The target is the immunity protein CdiI from Burkholderia pseudomallei: MNIDLQRRYDSSDDFFSLGGSVVMKLSADAAIAVCERAGQHGLVVARIEGGIWHFPGFEARLDCIWDGIDPPVDVGVAEQNNLAAAEFVRSESQEHDVFVVTAPEITGW

The starting binder is a nanobody: EVQLVESGGGLVQPGGSLTLSCAASGFAVSNYIMAWYRQAPGKKRELVAGIFKRDRTLYMDSVKGRFTISRDNAKNSVYLQMNSLRAEDTAVYYCAAVPAPNGLKEESLQYWGQGTLVTVSS

The predicted pose of the binder on its target:
């Protein structure tokens, strides 16, 4: 696996190209883009876990956890869910600077 | 007409155990994010434990290994098993709920019970 577990990634392209679900640490901007683009990649955002970045890891915060809808879901439901996920990251970015996104395929785990 | 009704609080000695129950009506607990909060006198209300879909759980650090949150969909209820109780666990315990998708922040929880008092005293 080519994901660097000690790195905070700044690009949603890396998330999709490397399969970042569950494992990739993302900046707030990258996580927002992942949530907004997830539907184009056939994904639904099932969970977001955020916190404070402390190289080479992060401090997870209990107040920065978001639970989404589990697949299977239809595309319209996934789109609404993924926009709510993006809004969560956007609102949390004032106090939190690292996010891990769990995004399974819309058709199922 | 959503209601959450807590029960099971009481007086217990340090090291003892209690089980708190939260009976829900007006929604299915399987479709909701459920949490226990507590508030000690003069303190802010704080998250104790939460349960998400697929029975994923989380706990505040001071209760990990001592408390267990669980859900019984058939009884439409949520429980908090509290073991190895300490004086600092004395508080009013509240059950709270919000439909998914959402988080566990206090301001995100839409429904709250009236609370049940737990007193840990020798």
């Amino acid at each position: 696996m080519n994901i660097d577990l000690q790195r905070r990634y700044d690009s949603s392209d890396d998330f999709f190209s490397l399969g970042g679900s569950v494992v990739m640490k993302l900046s707030a901007d990258a996580a927002i883009a992942v949530c907004e683009r997830a539907g184009q990649h056939g994904l639904v955002v099932a969970r977001i876990e955020g916190g404070i970045w402390h190289f080479p890891g992060f401090e997870a915060r209990l107040d920065c956890i978001w639970d989404g809808i589990d697949p299977p879901v239809d595309v319209g439901v996934a789109e609404q869910n993924n926009l709510a996920a993006a809004e969560f990251v956007r609102s949390e970015s004032q106090e939190h600077d690292v996010f891990v996104v769990t995004a399974p395929e819309i058709t199922g785990w | 007409e959503v209601q959450l009704v807590e029960s099971g609080g009481g007086l217990v000695q340090p090291g003892g155990s209690l089980t708190l129950s939260c009976a829900a009506s007006g929604f299915a607990v399987s479709n909701y994010i459920m949490a226990w909060y507590r508030q000690a006198p003069g303190k802010k209300r704080e998250l104790v434990a939460g349960i998400f879909k697929r029975d994923r759980t989380l706990y505040m650090d001071s209760v990990k290994g001592r408390f267990t949150i669980s859900r019984d969909n058939a009884k439409n209820s949520v429980y908090l098993q509290m073991n190895s109780l300490r004086a600092e666990d004395t508080a009013v315990y509240y059950c709270a709920a919000v439909p998914a998708p959402n988080g566990l922040k206090e301001e995100s929880l839409q429904y709250w019970g009236q609370g049940t008092l737990v007193t840990v005293s020798s």

The site centers on a CdiI strand carrying I65, W66 and D67, flanked by loops bearing L62, D63, G68 and D70. The binder's CDR2 loop sets basic side chains against the acidic D67 and D70, while CDR3 pairs with the strand's backbone and reaches E92 on a target helix. Numbering runs sequentially along each chain and follows no antibody scheme. All structures and binding effects here come from computation, not experiment. Each mutant is made from, and compared with, the parent, meaning the best design so far.

Does the binder attach to the target better after I33K/N102D?

Prediction: No, it attaches far less well. In the parent, I33 in CDR1 rests against target D67, and N102 in CDR3 hydrogen-bonds to it, backbone to backbone. The mutant cannot be placed reliably. An aspartate beside D67 may be repelled, but either change could be responsible.

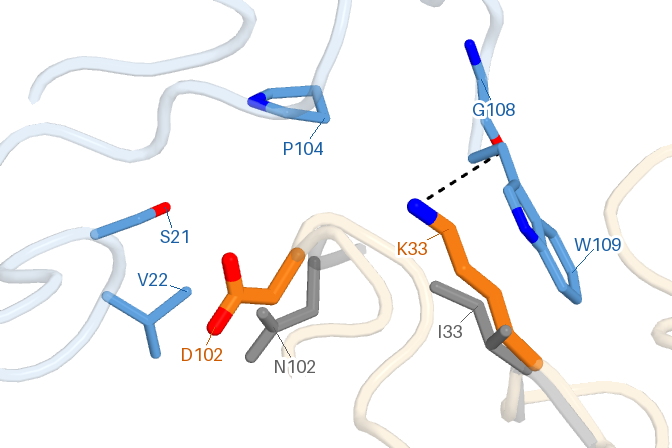
I33K/N102D near target V22 and W109, with the parent overlaid on the mutant's pose; old side chains are gray, new ones orange and target residues blue. The close-ups each come from a single predicted structure, whose polar contacts are dashed; only those that persist from model to model count as bonds in the text.

How does I33M/R56W change binding?

Prediction: It leaves binding about as is, and the parent stays. Methionine keeps the contact with target D67. In CDR2, tryptophan removes a positive charge beside target R47 and lies against both R47 and E49. Binder K53, however, loses its salt bridge to D67 and its hydrogen bonds to the A46 and G68 backbones, which may cancel any gain.

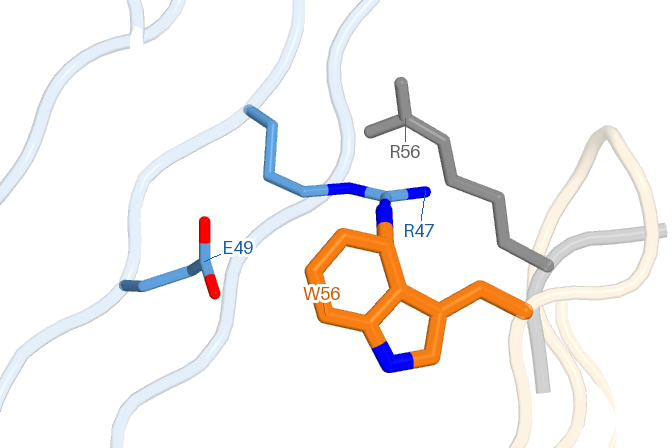
R56W beside target R47 and E49.

Following R54Y/P101K, how does the binder compare with the parent?

Prediction: It binds far worse. The parent's R54 in CDR2 forms a salt bridge with target D70 and touches W109, while P101 in CDR3 sits against W66 and G68. No dependable pose emerges for the mutant. Trading rigid proline for flexible lysine may loosen CDR3, though the two changes are not separated here.

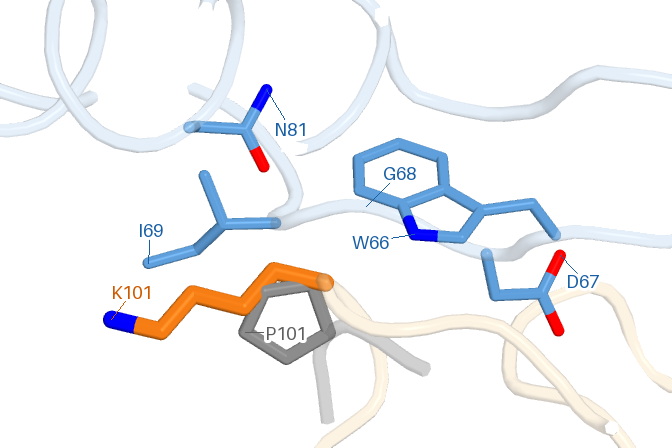
P101K with target W66, D67 and G68.

After F52T/R56D, does the binder hold the target more or less avidly?

Prediction: Much less avidly, it seems. F52 in CDR2 covers target I65 and D67 in the parent, and R56 lies against R47. Threonine offers much less surface than an aromatic ring, and aspartate reverses a charge, but with no trustworthy model of the complex, neither can be singled out.

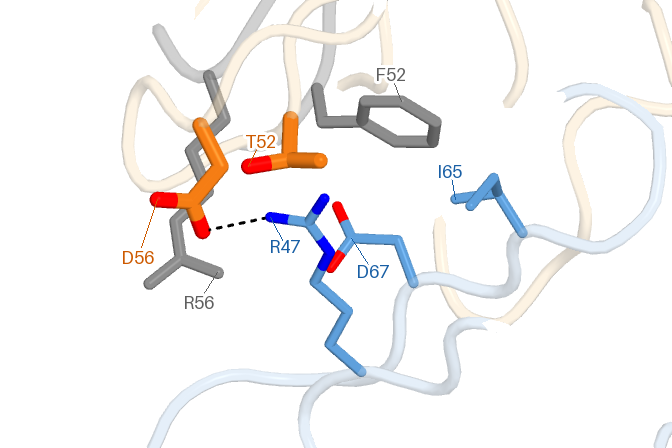
F52T/R56D with target R47, I65 and D67.

Is the R54G/N102G mutant a better binder than the parent?

Prediction: No, they are on par, so the parent is kept. G54 gives up target D70 and W109, and neighboring K53 loses some contacts too, suggesting that the arginine is dispensable. G102 retains the hydrogen bond to target D67, which uses only main-chain atoms and needs no side chain.

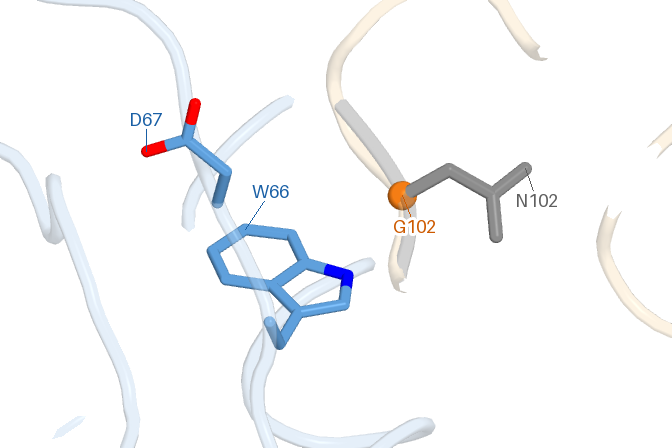
N102G beside target W66 and D67.

Does N102R/G103L make the binder attach better?

Prediction: No, it attaches much less well. The parent's N102 pairs with the backbone of target D67, and G103 only grazes I65 and W66. Two bulky side chains so near the strand may crowd it, although the mutant's placement is too uncertain to show this.

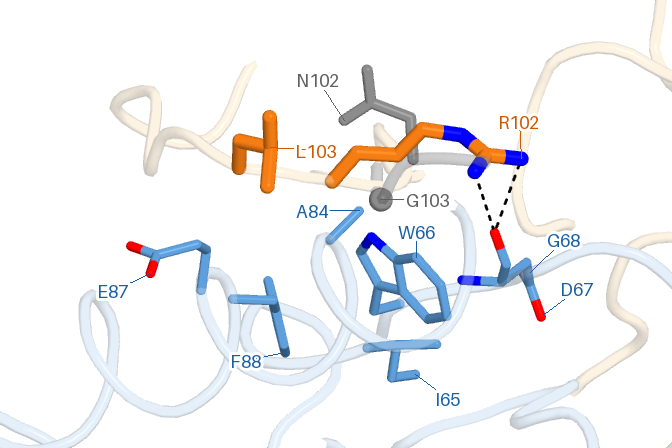
N102R/G103L with target I65, W66, D67 and F88.

What does K53H/K105Y do to binding?

Prediction: It erodes binding severely, leaving no convincing pose. In the parent, K53 forms salt bridges with target D67 and D70 and hydrogen-bonds to the A46 and G68 backbones, while K105 in CDR3 touches D63 and pairs with E92. Mostly neutral histidine and uncharged tyrosine probably suit this acidic surface less well.

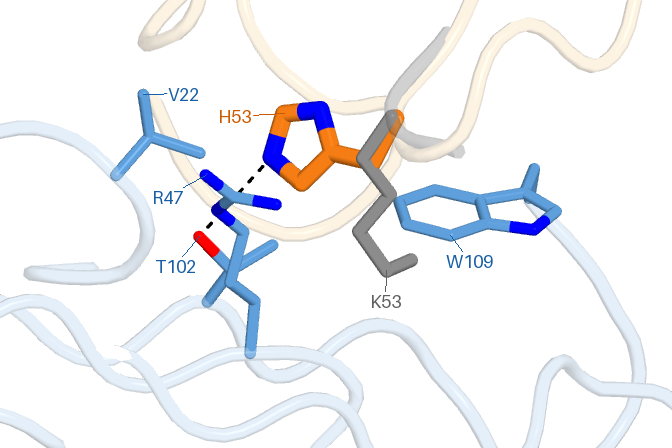
K53H near target V22, R47 and W109, with the parent overlaid on the mutant's pose.

How does G103V/K105Y compare with the parent?

Prediction: It binds far worse. Valine puts a branched side chain where glycine skims target I65 and W66, and tyrosine cannot reproduce the salt bridge from K105 to target E92. The new contacts are uncertain. Both mutants so far with K105Y fare badly, which casts suspicion on that change without isolating it.

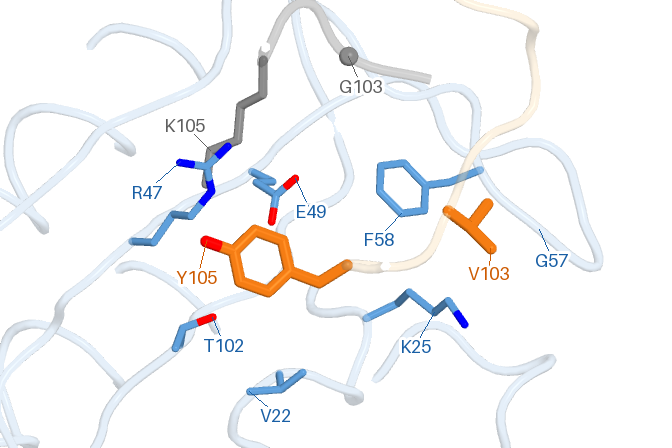
G103V/K105Y near target R47, E49 and F58, with the parent overlaid on the mutant's pose.

Is binding more or less avid after F52W/Y59L?

Prediction: Far less avid, apparently, with no settled pose. In the parent's CDR2, F52 lies on target I65 and D67, while Y59 just brushes L62. The larger indole may not fit the space that phenylalanine fills, or the tyrosine may help support the binder's own structure.

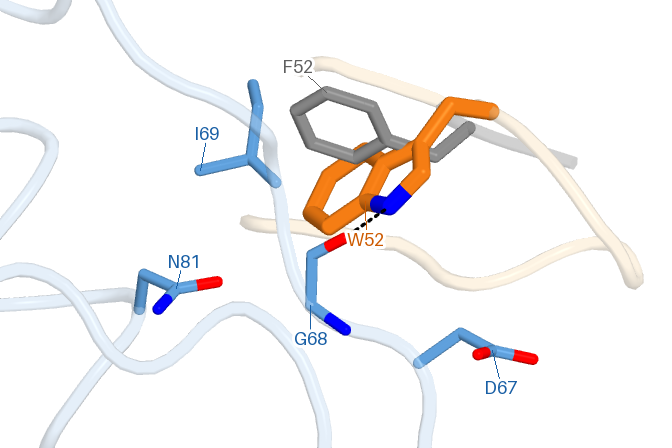
F52W near target D67, G68 and I69, with the parent overlaid on the mutant's pose.

Is the N102S/G103N version a better binder than the parent?

Prediction: Yes, it is the better binder, and it becomes the parent. S102 preserves the backbone bond to target D67. Where glycine made only glancing contact, N103 now nestles against target W66 and the helix residue F88. Covering this aromatic patch plausibly explains the gain, even though binder K53 loses its bond to the A46 backbone.

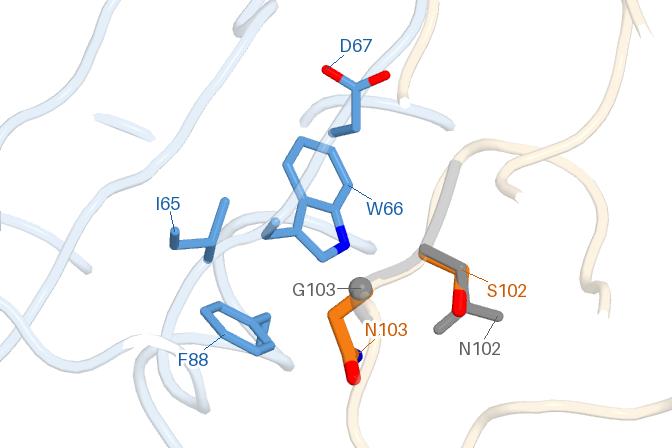
N102S/G103N with target W66, D67 and F88.

After I33L/N103P, does the binder attach better than before?

Prediction: Yes, it attaches better, and both changes are carried forward. L33 still meets target D67, and P103 still meets W66 and F88. The differences lie nearby: binder A100 gains contact with target G68 and I69, and L104 forms a backbone bond with I65, while K53 loses its backbone bond to D67 and K105 leaves D63. Proline may hold CDR3 in a helpful shape, but leucine could share the credit.

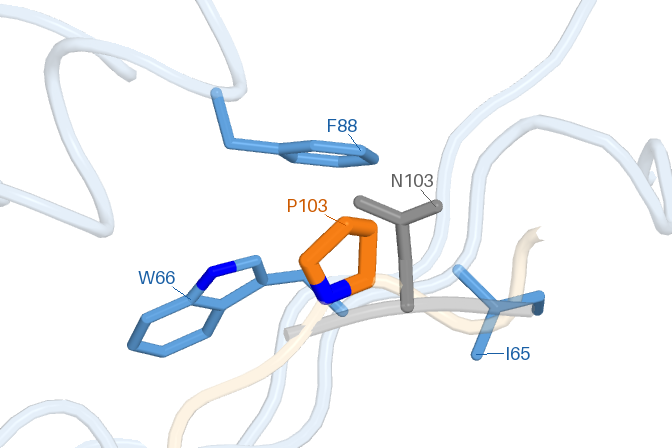
N103P with target I65, W66 and F88.

How is binding affected by K53T/A100V?

Prediction: It is eroded slightly, so the parent stays. T53 hydrogen-bonds to target D70 but lacks the lysine's salt bridge to D67 and bond to G68. V100 in CDR3 adds D67 to alanine's contacts with G68 and I69, perhaps compensating in part. Elsewhere, binder L33, L47 and L58 lose touch with target D67, L62 and I65, respectively.

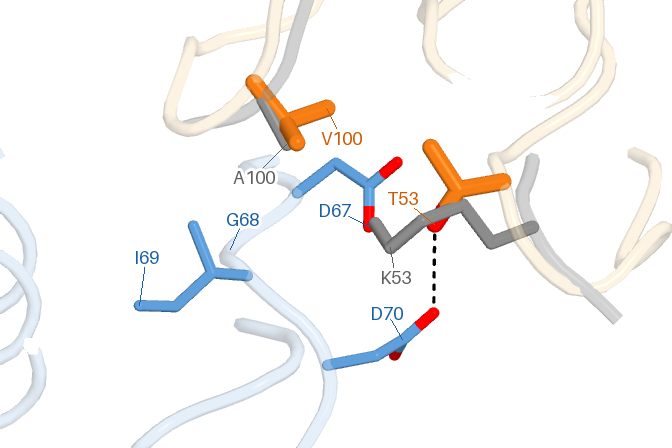
K53T/A100V with target D67, G68, I69 and D70.

Following R54L/S102F, how does the binder measure up to the parent?

Prediction: It binds far worse and cannot be positioned with confidence. In this parent, R54 touches target W109 and S102 holds the backbone of D67. Since glycine was tolerated at 54, the likelier problem is a phenyl ring at 102, where the two backbones need to approach closely.

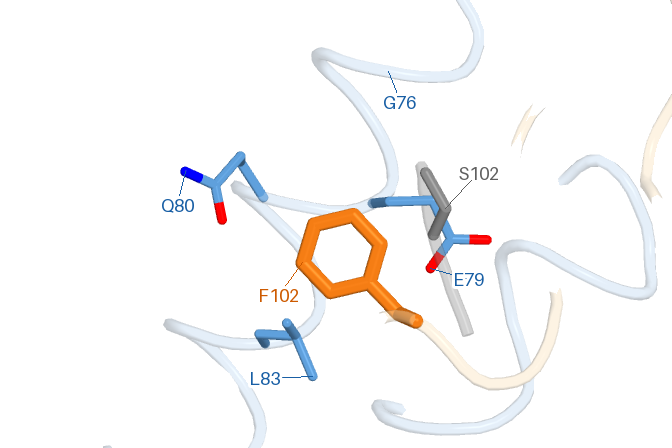
S102F near target E79, Q80 and L83, with the parent overlaid on the mutant's pose.

Does K53T/S102H bind more or less avidly?

Prediction: Much less avidly, it seems, and its pose is unreliable. The changes affect both K53's salt bridge and the residue whose backbone pairs with target D67. K53T cost little alongside A100V, so the histidine ring at 102 is the stronger suspect, unless valine was masking a large loss.

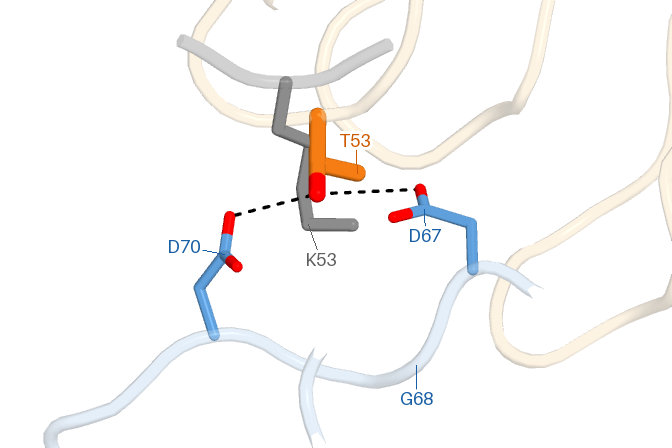
K53T with target D67, G68 and D70.

Is L58D/P103S a better binder than the parent?

Prediction: Yes, by a wide margin, and it is the new parent. In CDR2, D58 keeps leucine's contact with target I65 but releases L62, which binder F52 now reaches. S103 stays on W66 and F88. Framework L47 gains target D63, and K53 recovers its backbone bond to D67 while losing that salt bridge; A100 leaves G68 and I69. The binder may be seated more comfortably, but these exchanges do not clearly explain so large a gain.

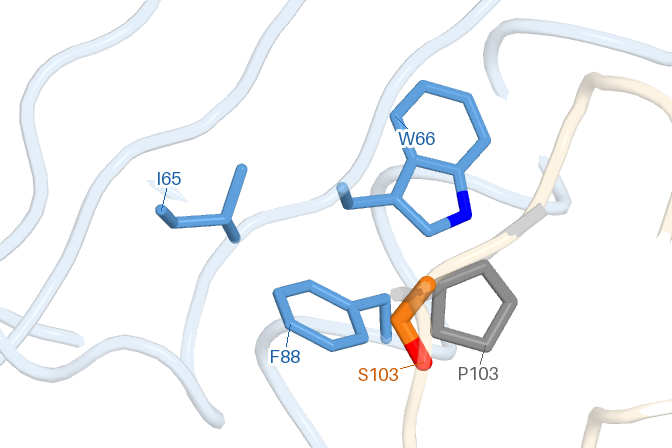
P103S with target I65, W66 and F88.

Does the binder attach better with R56D/S102F?

Prediction: No, it attaches far less well. Aspartate would remove the like-charge pairing between binder R56 and target R47, yet no credible pose results. Phenylalanine again replaces the small residue bonded to target D67 and may obstruct it, although R56D could also contribute.

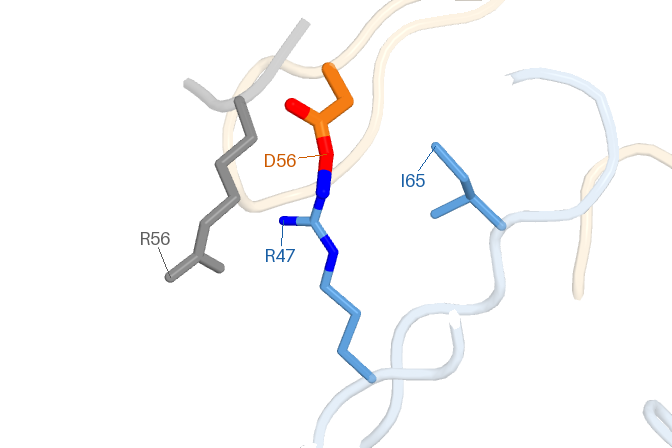
R56D with target R47 and I65.

How does R56D/D58V change binding?

Prediction: It erodes binding sharply, even though D56 forms a salt bridge with target R47 in place of the like-charge contact. V58 hardly reaches I65, which D58 rested against. Binder L47 and F52 lose target D63 and L62, and K53 loses its backbone bond to D67. The new charge pair seems not to repay these losses, whichever change causes them.

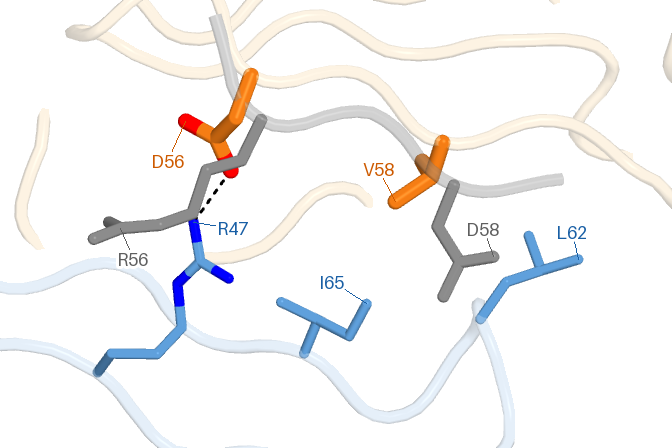
R56D/D58V with target R47, L62 and I65.

Following R54Y/S103P, how does the binder compare with the parent?

Prediction: It binds slightly worse, and the parent is kept. Y54 replaces the salt bridge to target D70 with a hydrogen bond and packing. P103 keeps serine's contacts with W66 and F88, while binder K105 loses D63. The mild cost suggests that P101K was the more damaging half of R54Y/P101K, although the parents differ.

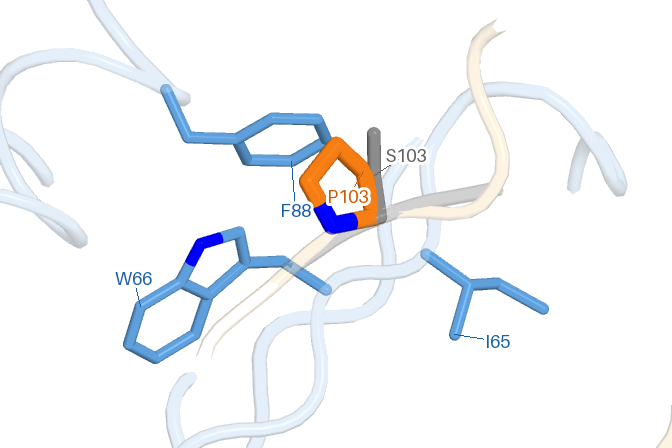
S103P with target I65, W66 and F88.

The best design overall is the L58D/P103S mutant, which differs from the start by I33L/L58D/N102S/G103S. It has a confidently modelled interface and is predicted to bind far better than the start.

Its sequence is: EVQLVESGGGLVQPGGSLTLSCAASGFAVSNYLMAWYRQAPGKKRELVAGIFKRDRTDYMDSVKGRFTISRDNAKNSVYLQMNSLRAEDTAVYYCAAVPAPSSLKEESLQYWGQGTLVTVSS

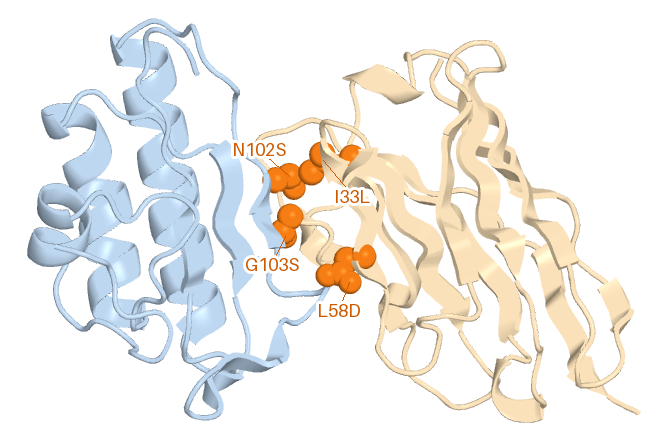
The whole final complex, with the target pale blue, the binder pale orange and the side chains that differ from the start as orange spheres.

The predictions favor a binder that fits closely along the target strand from I65 to D67. Binder position 102 supplies a backbone hydrogen bond to D67 and accepts serine, glycine or asparagine, whereas every mutant with a ring or a charge there fares much worse. Beside it, P101 meets target W66 and G68, and position 103 does well with a compact side chain against W66 and F88: serine in the best design, with asparagine and proline also accommodated.

In CDR2, the favored arrangement has F52 over target L62, I65 and D67, D58 against I65, and K53 facing D67 and D70. Position 54 is more forgiving. Outside that loop, L33 rests on target D67 and K105 pairs with E92.

The predictions argue against bulk at 102 and, less directly, against replacing F52, P101 or K105 or putting leucine or valine at 103. R56D also appears only in mutants expected to bind far worse, however attractive its pairing with target R47 looks. Because all changes come in pairs, these preferences are inferences about combinations and do not establish the effect of any single residue.